# Interface edits in a nanobody designed against Rrp42

The starting design was a 118-residue nanobody that had no reliably predicted position on its target, the exosome complex component Rrp42. All structures and outcomes described here were computed, and none was confirmed by experiment.

Target sequence: MEIEAYLRGDYTRGIVAQGKRADGRKFDEFRKIEIETGYVGSKAEGSAFVNLGGTKVLAGVKMDIGTPFPDRPDEGVMTVNSELRPMASPNFELGPPNEDSVELARVVDRGIRESGTIDTKKLSIQTDDGASKVWVVFVDMHVIDNCGNLIDAAGIAALSSLLDARMPRFEGGAIVRGEWEGKLPVTCAPVPCTFAKIGSQLVLDPTIDEEYAMNARLTVTTTDTINAMQKGGSGTLTEDDIKTAVDMAFKKSEDIRRLIKG

Starting sequence: QWQLVESGGGLVQAGGSLRLSCTASGFSSPINLMGWYRQTAGNEREWVAFILYSGKASYADSVKGRFTISRDNAKNTVYLQMNSLKPEDTAVYYCAALSLAEDSRFHWGQGTPVTVSS

Co-folded model of the target and the binder:
Amino acid sequence: MEIEAYLRGDYTRGIVAQGKRADGRKFDEFRKIEIETGYVGSKAEGSAFVNLGGTKVLAGVKMDIGTPFPDRPDEGVMTVNSELRPMASPNFELGPPNEDSVELARVVDRGIRESGTIDTKKLSIQTDDGASKVWVVFVDMHVIDNCGNLIDAAGIAALSSLLDARMPRFEGGAIVRGEWEGKLPVTCAPVPCTFAKIGSQLVLDPTIDEEYAMNARLTVTTTDTINAMQKGGSGTLTEDDIKTAVDMAFKKSEDIRRLIKG
Amino acid sequence: QWQLVESGGGLVQAGGSLRLSCTASGFSSPINLMGWYRQTAGNEREWVAFILYSGKASYADSVKGRFTISRDNAKNTVYLQMNSLKPEDTAVYYCAALSLAEDSRFHWGQGTPVTVSS
């Protein structure tokens, strides 16, 4: 039993019940967000590093040639993967496949996919023999440090890396690595905003201690519309909780979109 | 094929200094992140510091102000200058490297032991 996690959760529930957060933030505030895109030496298609209140995620985009799904022969394919096994956190364990890693990737993937972020019809490839080929976009996310709210840190990193991404040159049936034919066709900027339900209160961008204290999580991904909503945890959310989260997500996501694009 | 080779570890008195270095070879793409982790017996590795290709550095709270990380991108080498060493800094120090363009995995060195005597 992790007695420290339980005690920190109980303390945090007490503070939030008083209408306060331990770090002094309002309930609708993100911690400081730092975003760095690209890097010198231009071999990756795209990349981004995000620091969200100490939570650090590095995302990268690679592209390759593949075969389309049979029911969508003229559309490219995207996959999202995450790794949660840096040795930087005492709560990470060595062992079997990491369900938290799968869930993180799934939540981020859905936000990007449901928003139509990549124009996948522009990822089809004409071949001399008429064979159906498409670009496959691999988004890989690496958790460097976890101070809470991995979903928003990773979602911002994934989106930023896609916006940074360039299309490799394709010529003579092969990829010409290190040469580029333009930008990945990104059509919008879906921004996730994650809320923790702690007692009867809803807080944006939970810290690790607030995650110990929460009974439910809601992630709202927006552009100019709601593109995805994803609940976690065993607790329940009221209709008012959802309305509050959506209102906050629309307001706060614009500031984040400016950081990603700036 | 990829190799990370650490050097510079050893025995030092409390209050002293050491400089670790790590050279990465076998990478054909830029290394986005180079860094240092450390491990004491019976515990998980803990993050110490990292530096991005751009030169942006980050430090664990336990070492801020005492340790300085730097890198030489031309040599694929990262350095950790460790000043004002404490017995609590005794650990095996591991070099780490991540290249998103290469294989998008952390690569680790063998480790270099550092012992700080009181």

Numbering is sequential along each chain and follows no antibody scheme. Each variant was made from, and compared with, the best design so far, termed the parent sequence.

## Leu100 to Gly

Carrying Leu100 to Gly in CDR3, the binder formed a weaker predicted interaction than the parent sequence. Neither design could be placed reliably, so contacts could not explain the difference. Leu100 was retained.

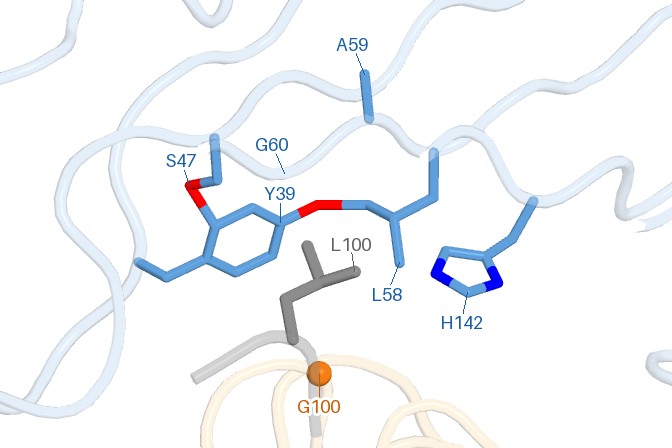
Leu100 to Gly near target Leu58, Ala59 and Gly60, with the old side chain gray, the new residue orange and target residues blue. The close-ups each come from a single predicted structure, whose polar contacts are dashed; only those that persist from model to model count as bonds in the text.

## Arg105 to Tyr

Arg105 to Tyr in CDR3 seemed unfavorable to predicted binding. The binder's placement remained uncertain, leaving no structural explanation, and the edit was dropped.

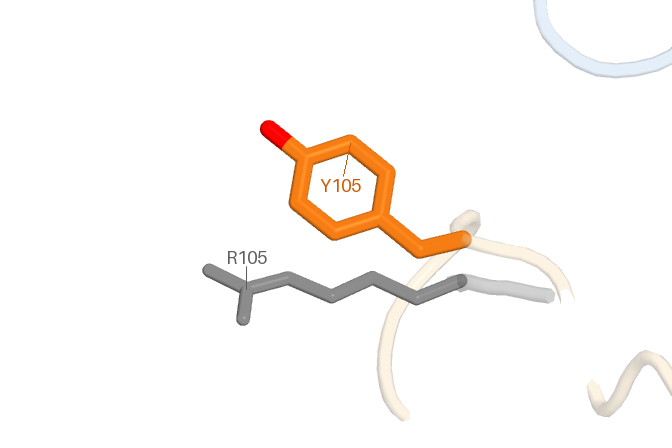
Arg105 to Tyr, with the old binder laid onto the new pose and no target residue close enough to draw.

## Ala101 to Val and Phe106 to Trp

For Ala101 to Val with Phe106 to Trp, both in CDR3, predicted binding was far higher. The binder now adopted a defined pose, with Val101 against target Lys43 and Ala44, and Trp106 against target Pro86 and Ile144. The larger side chains may have anchored the loop by burying more nonpolar surface, although neither edit was tested alone. Both entered the parent sequence.

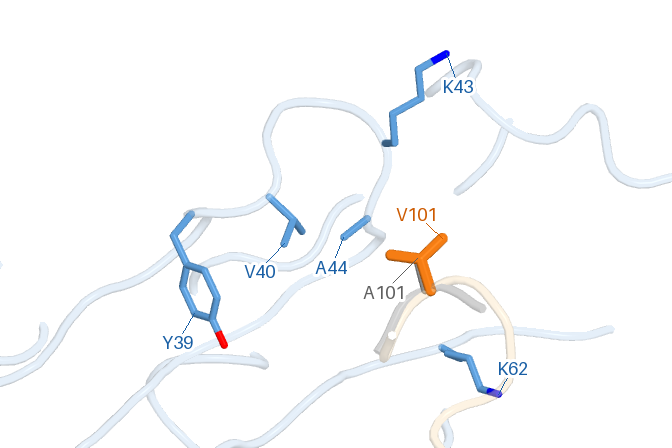
Ala101 to Val near target Lys43, Ala44 and Lys62.

## Ser104 to Tyr

With Ser104 to Tyr in CDR3, the modelled interaction was far weaker than that of the parent sequence. Serine had hydrogen-bonded to target Asp140 and His142, whereas the variant had no dependable pose. This polar site probably accommodated a small hydroxyl side chain but not a bulky ring. Ser104 was kept.

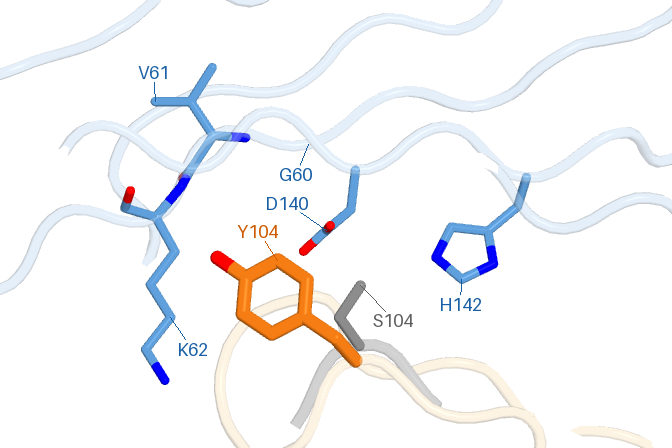
Ser104 to Tyr near target Lys62, Asp140 and His142.

## Asn32 to Val

Placed in the parent sequence, Asn32 to Val in CDR1 appeared unfavorable to computed binding. Asparagine had rested against target Tyr39, and valine also reached Val40 and Leu58. However, binder Leu33 lost target Ile144, and binder Tyr53 lost target Val40. The new packing may have come at the expense of other residues, and the edit was discarded.

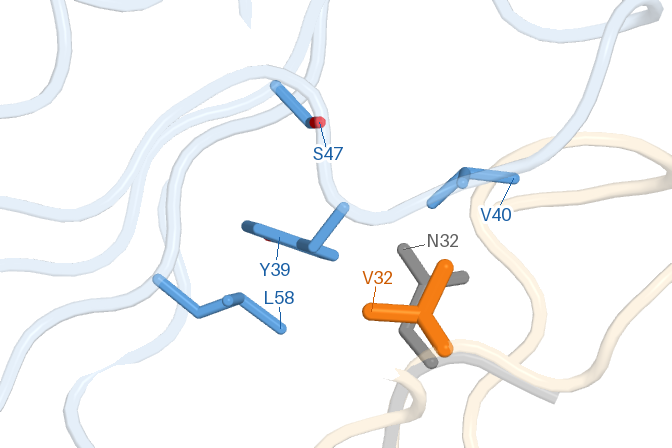
Asn32 to Val near target Tyr39, Val40 and Leu58.

## Leu52 to His

For Leu52 to His in CDR2, predicted binding was far lower. Leucine had lain against target Phe49, and with histidine the binder could no longer be placed confidently. The polar imidazole was presumably a poorer partner for this hydrophobic surface. Leu52 stayed.

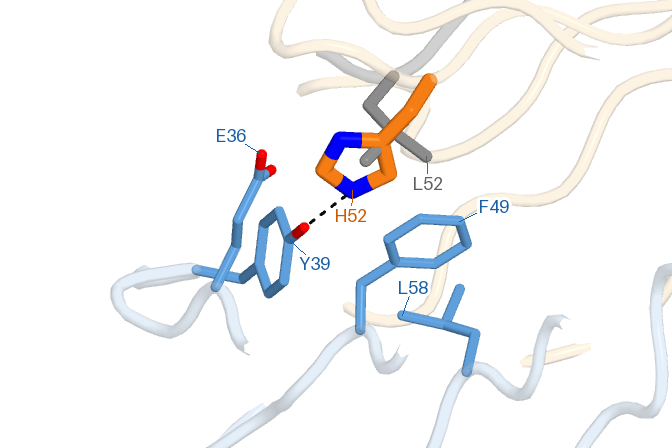
Leu52 to His near target Glu36, Tyr39 and Phe49.

## Asn32 to Asp

Carrying Asn32 to Asp, the binder formed a stronger predicted interaction than the parent sequence. Position 32 exchanged contact with target Tyr39 for a hydrogen bond to Ser42, whose hydroxyl suits a carboxylate acceptor. The pose also shifted: binder Tyr37 hydrogen-bonded to the backbone of target Ile144, while binder Trp47 and Tyr53 met target Ile144 and Gly41, respectively.

These gains apparently outweighed the loss of a salt bridge (binder Glu44 with target Arg85), a hydrogen bond (binder Ser54 with target Glu36) and the packing of binder Leu52 against target Phe49. Asp32 was carried forward.

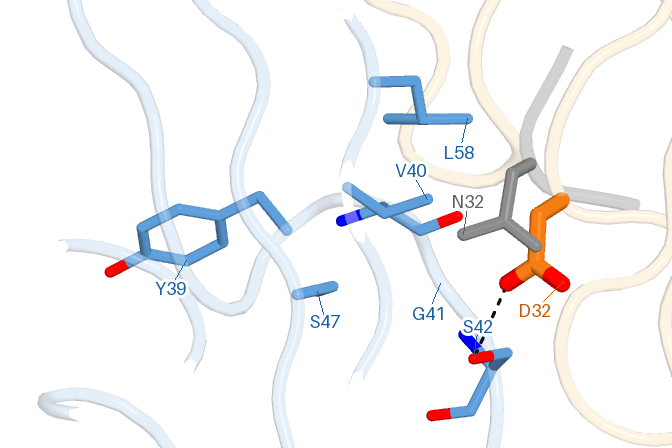
Asn32 to Asp near target Tyr39, Gly41 and Ser42.

## Leu98 to Ile

Leu98 to Ile in CDR3 seemed favorable to modelled binding. Both isomers contacted target His142, so branching closer to the backbone may have helped by adjusting the loop. Binder Pro30 and Leu100 gained target Lys43 and Ala44, respectively, and binder Trp106 traded its contacts with target His142 for a backbone hydrogen bond to Glu83. Binder Tyr37 left target Pro86. Ile98 was adopted.

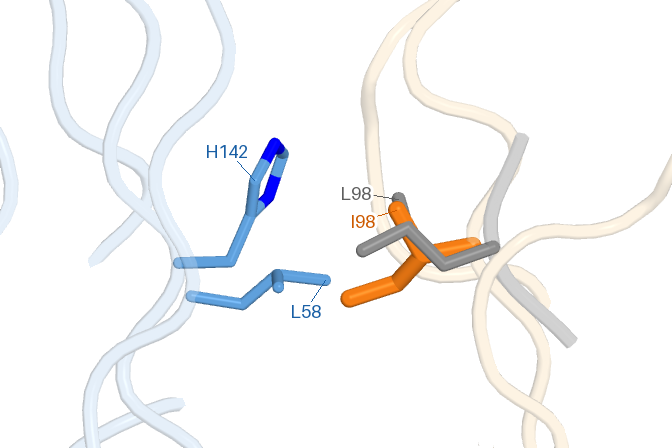
Leu98 to Ile near target Leu58 and His142.

## Ser58 to Asp

For Ser58 to Asp in CDR2, computed binding was higher. Serine had only grazed target Lys56, whereas aspartate settled against it, and the binder's own Lys56 gained contact with target Phe49. Charge complementarity plausibly helped, although the aspartate showed no salt bridge. Asp58 joined the parent sequence.

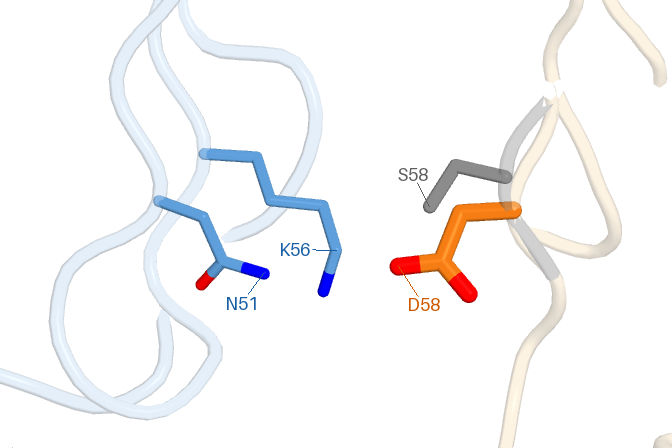
Ser58 to Asp near target Asn51 and Lys56.

## Lys56 to Gly and Trp106 to Tyr

With Lys56 to Gly in CDR2 and Trp106 to Tyr in CDR3, the binder's predicted interaction was weaker than that of the parent sequence. Glycine gave up the lysine's salt bridge to target Glu36 and its contact with Phe49. Tyrosine met target Pro86 in place of Glu83 and Ile144, and binder Trp47 and Phe50 also lost Ile144. Either smaller residue could have been responsible, and neither was kept.

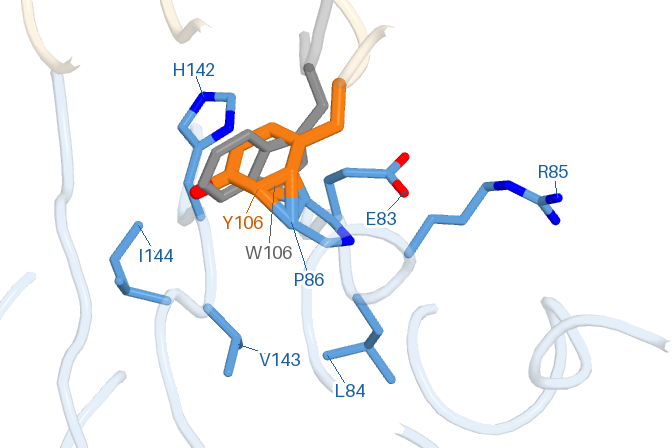
Trp106 to Tyr near target Glu83, Pro86 and Ile144.

## Asp32 to Thr

Asp32 to Thr appeared strongly unfavorable to predicted binding. Aspartate by then only brushed target Ser42, while threonine lay against Val40 and Leu58. Binder Val101 gained a backbone hydrogen bond to target Lys62, but binder Pro30, Tyr37 and Leu100 lost target Lys43, Arg85 and Ala44, respectively. Aspartate, which was retained, may have supported the overall pose despite little direct contact.

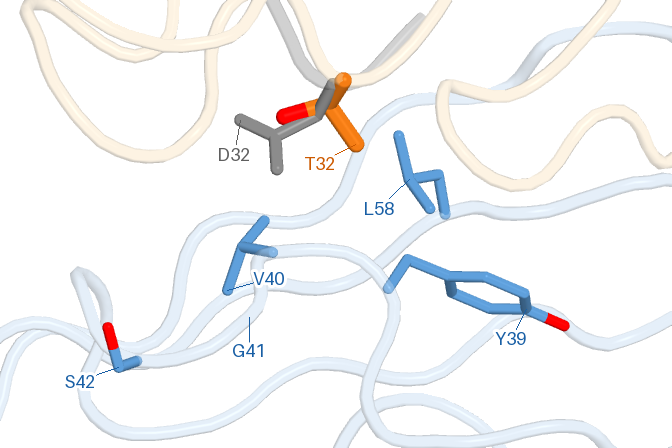
Asp32 to Thr near target Val40, Ser42 and Leu58.

## Asp58 to Leu

For Asp58 to Leu, modelled binding was far lower. The side chain moved from target Lys56 to Phe49, which binder Lys56 no longer touched. Binder Tyr37 and Val101 also lost target Arg85 and Lys62, respectively. The result was consistent with a preference for negative charge beside target Lys56, and Asp58 stayed.

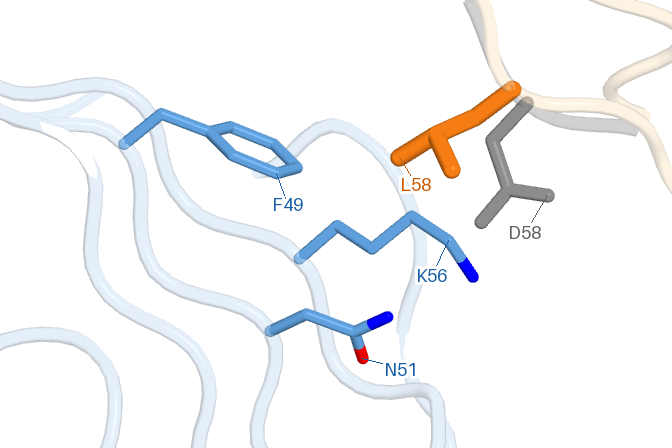
Asp58 to Leu near target Phe49, Asn51 and Lys56.

## Asp32 to Asn

Carrying the reversion Asp32 to Asn, the binder formed a far weaker computed interaction than the parent sequence. Asparagine contacted target Val40 instead of Ser42. Binder Ser104 gained a backbone hydrogen bond to target His142, but binder Pro30 lost target Lys43, and binder Leu100 lost target Ala44 and Ala59. Because the two side chains are similar in size, the carboxylate itself probably mattered. Asp32 was kept.

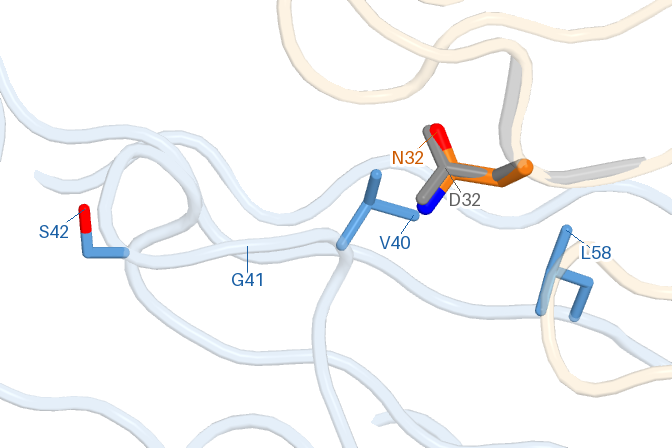
Asp32 to Asn near target Val40, Gly41 and Ser42.

## Leu100 to Tyr and Ser104 to Asn

Together, Leu100 to Tyr and Ser104 to Asn seemed highly unfavorable to predicted binding. Leucine had covered target Ala44, Leu58, Ala59 and Gly60. Tyrosine left Ala44 and hydrogen-bonded to target His142 and the Leu58 backbone, while asparagine, like serine, bonded to target Asp140 and His142. Binder Val101 lost target Ala44 and Lys62. The larger residues may have crowded the loop despite the added hydrogen bonds, but their effects were not separated. Both edits were discarded.

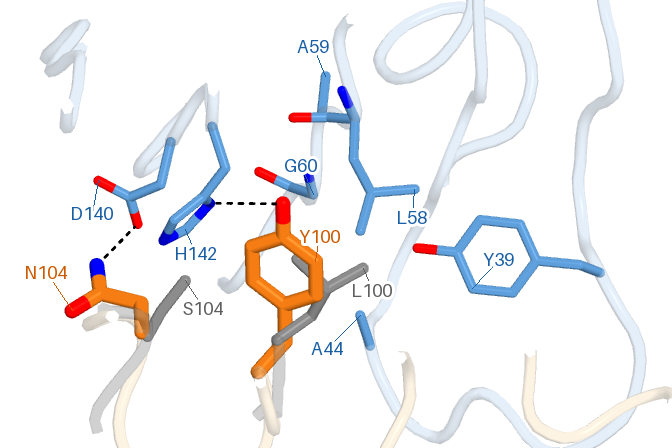
Leu100 to Tyr and Ser104 to Asn near target Leu58, Asp140 and His142.

## Final design and target preferences

The best design combined Asn32 to Asp, Ser58 to Asp, Leu98 to Ile, Ala101 to Val and Phe106 to Trp. It had a confidently modelled interface and far stronger predicted binding than the starting design.

Final sequence: QWQLVESGGGLVQAGGSLRLSCTASGFSSPIDLMGWYRQTAGNEREWVAFILYSGKADYADSVKGRFTISRDNAKNTVYLQMNSLKPEDTAVYYCAAISLVEDSRWHWGQGTPVTVSS

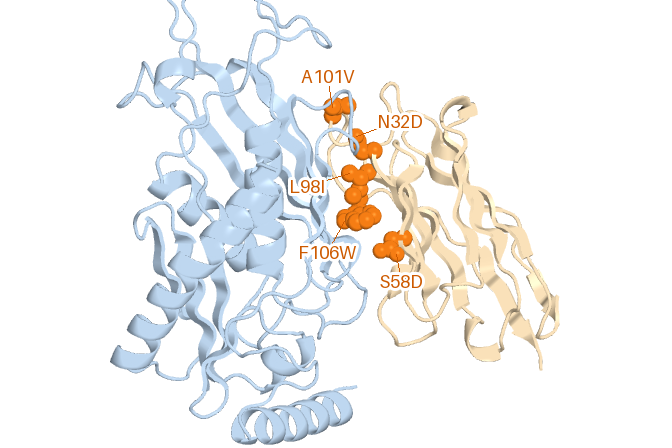
The final complex, with the target pale blue, the binder pale orange and side chains that differ from the start as orange spheres.

The predictions favored a largely hydrophobic CDR3: Ile98 on target His142, Leu100 over target Leu58 to Gly60, and the pair of Val101 and Trp106 at target Ala44 and Ile144, respectively. Small, polar Ser104 suited target Asp140 and His142. Binder Leu33, Tyr37, Trp47 and Phe50, none of them varied, also converged on target Ile144.

Elsewhere, the predictions favored aspartate at binder positions 32 and 58, near target Ser42 and Lys56, and possibly lysine at binder position 56, opposite target Glu36. They disfavored neutral replacements for those aspartates, added bulk at 104 and, in earlier backgrounds, histidine at 52, glycine at 100 and tyrosine at 105. New contacts at an edited residue did not ensure better predicted binding when packing elsewhere was lost.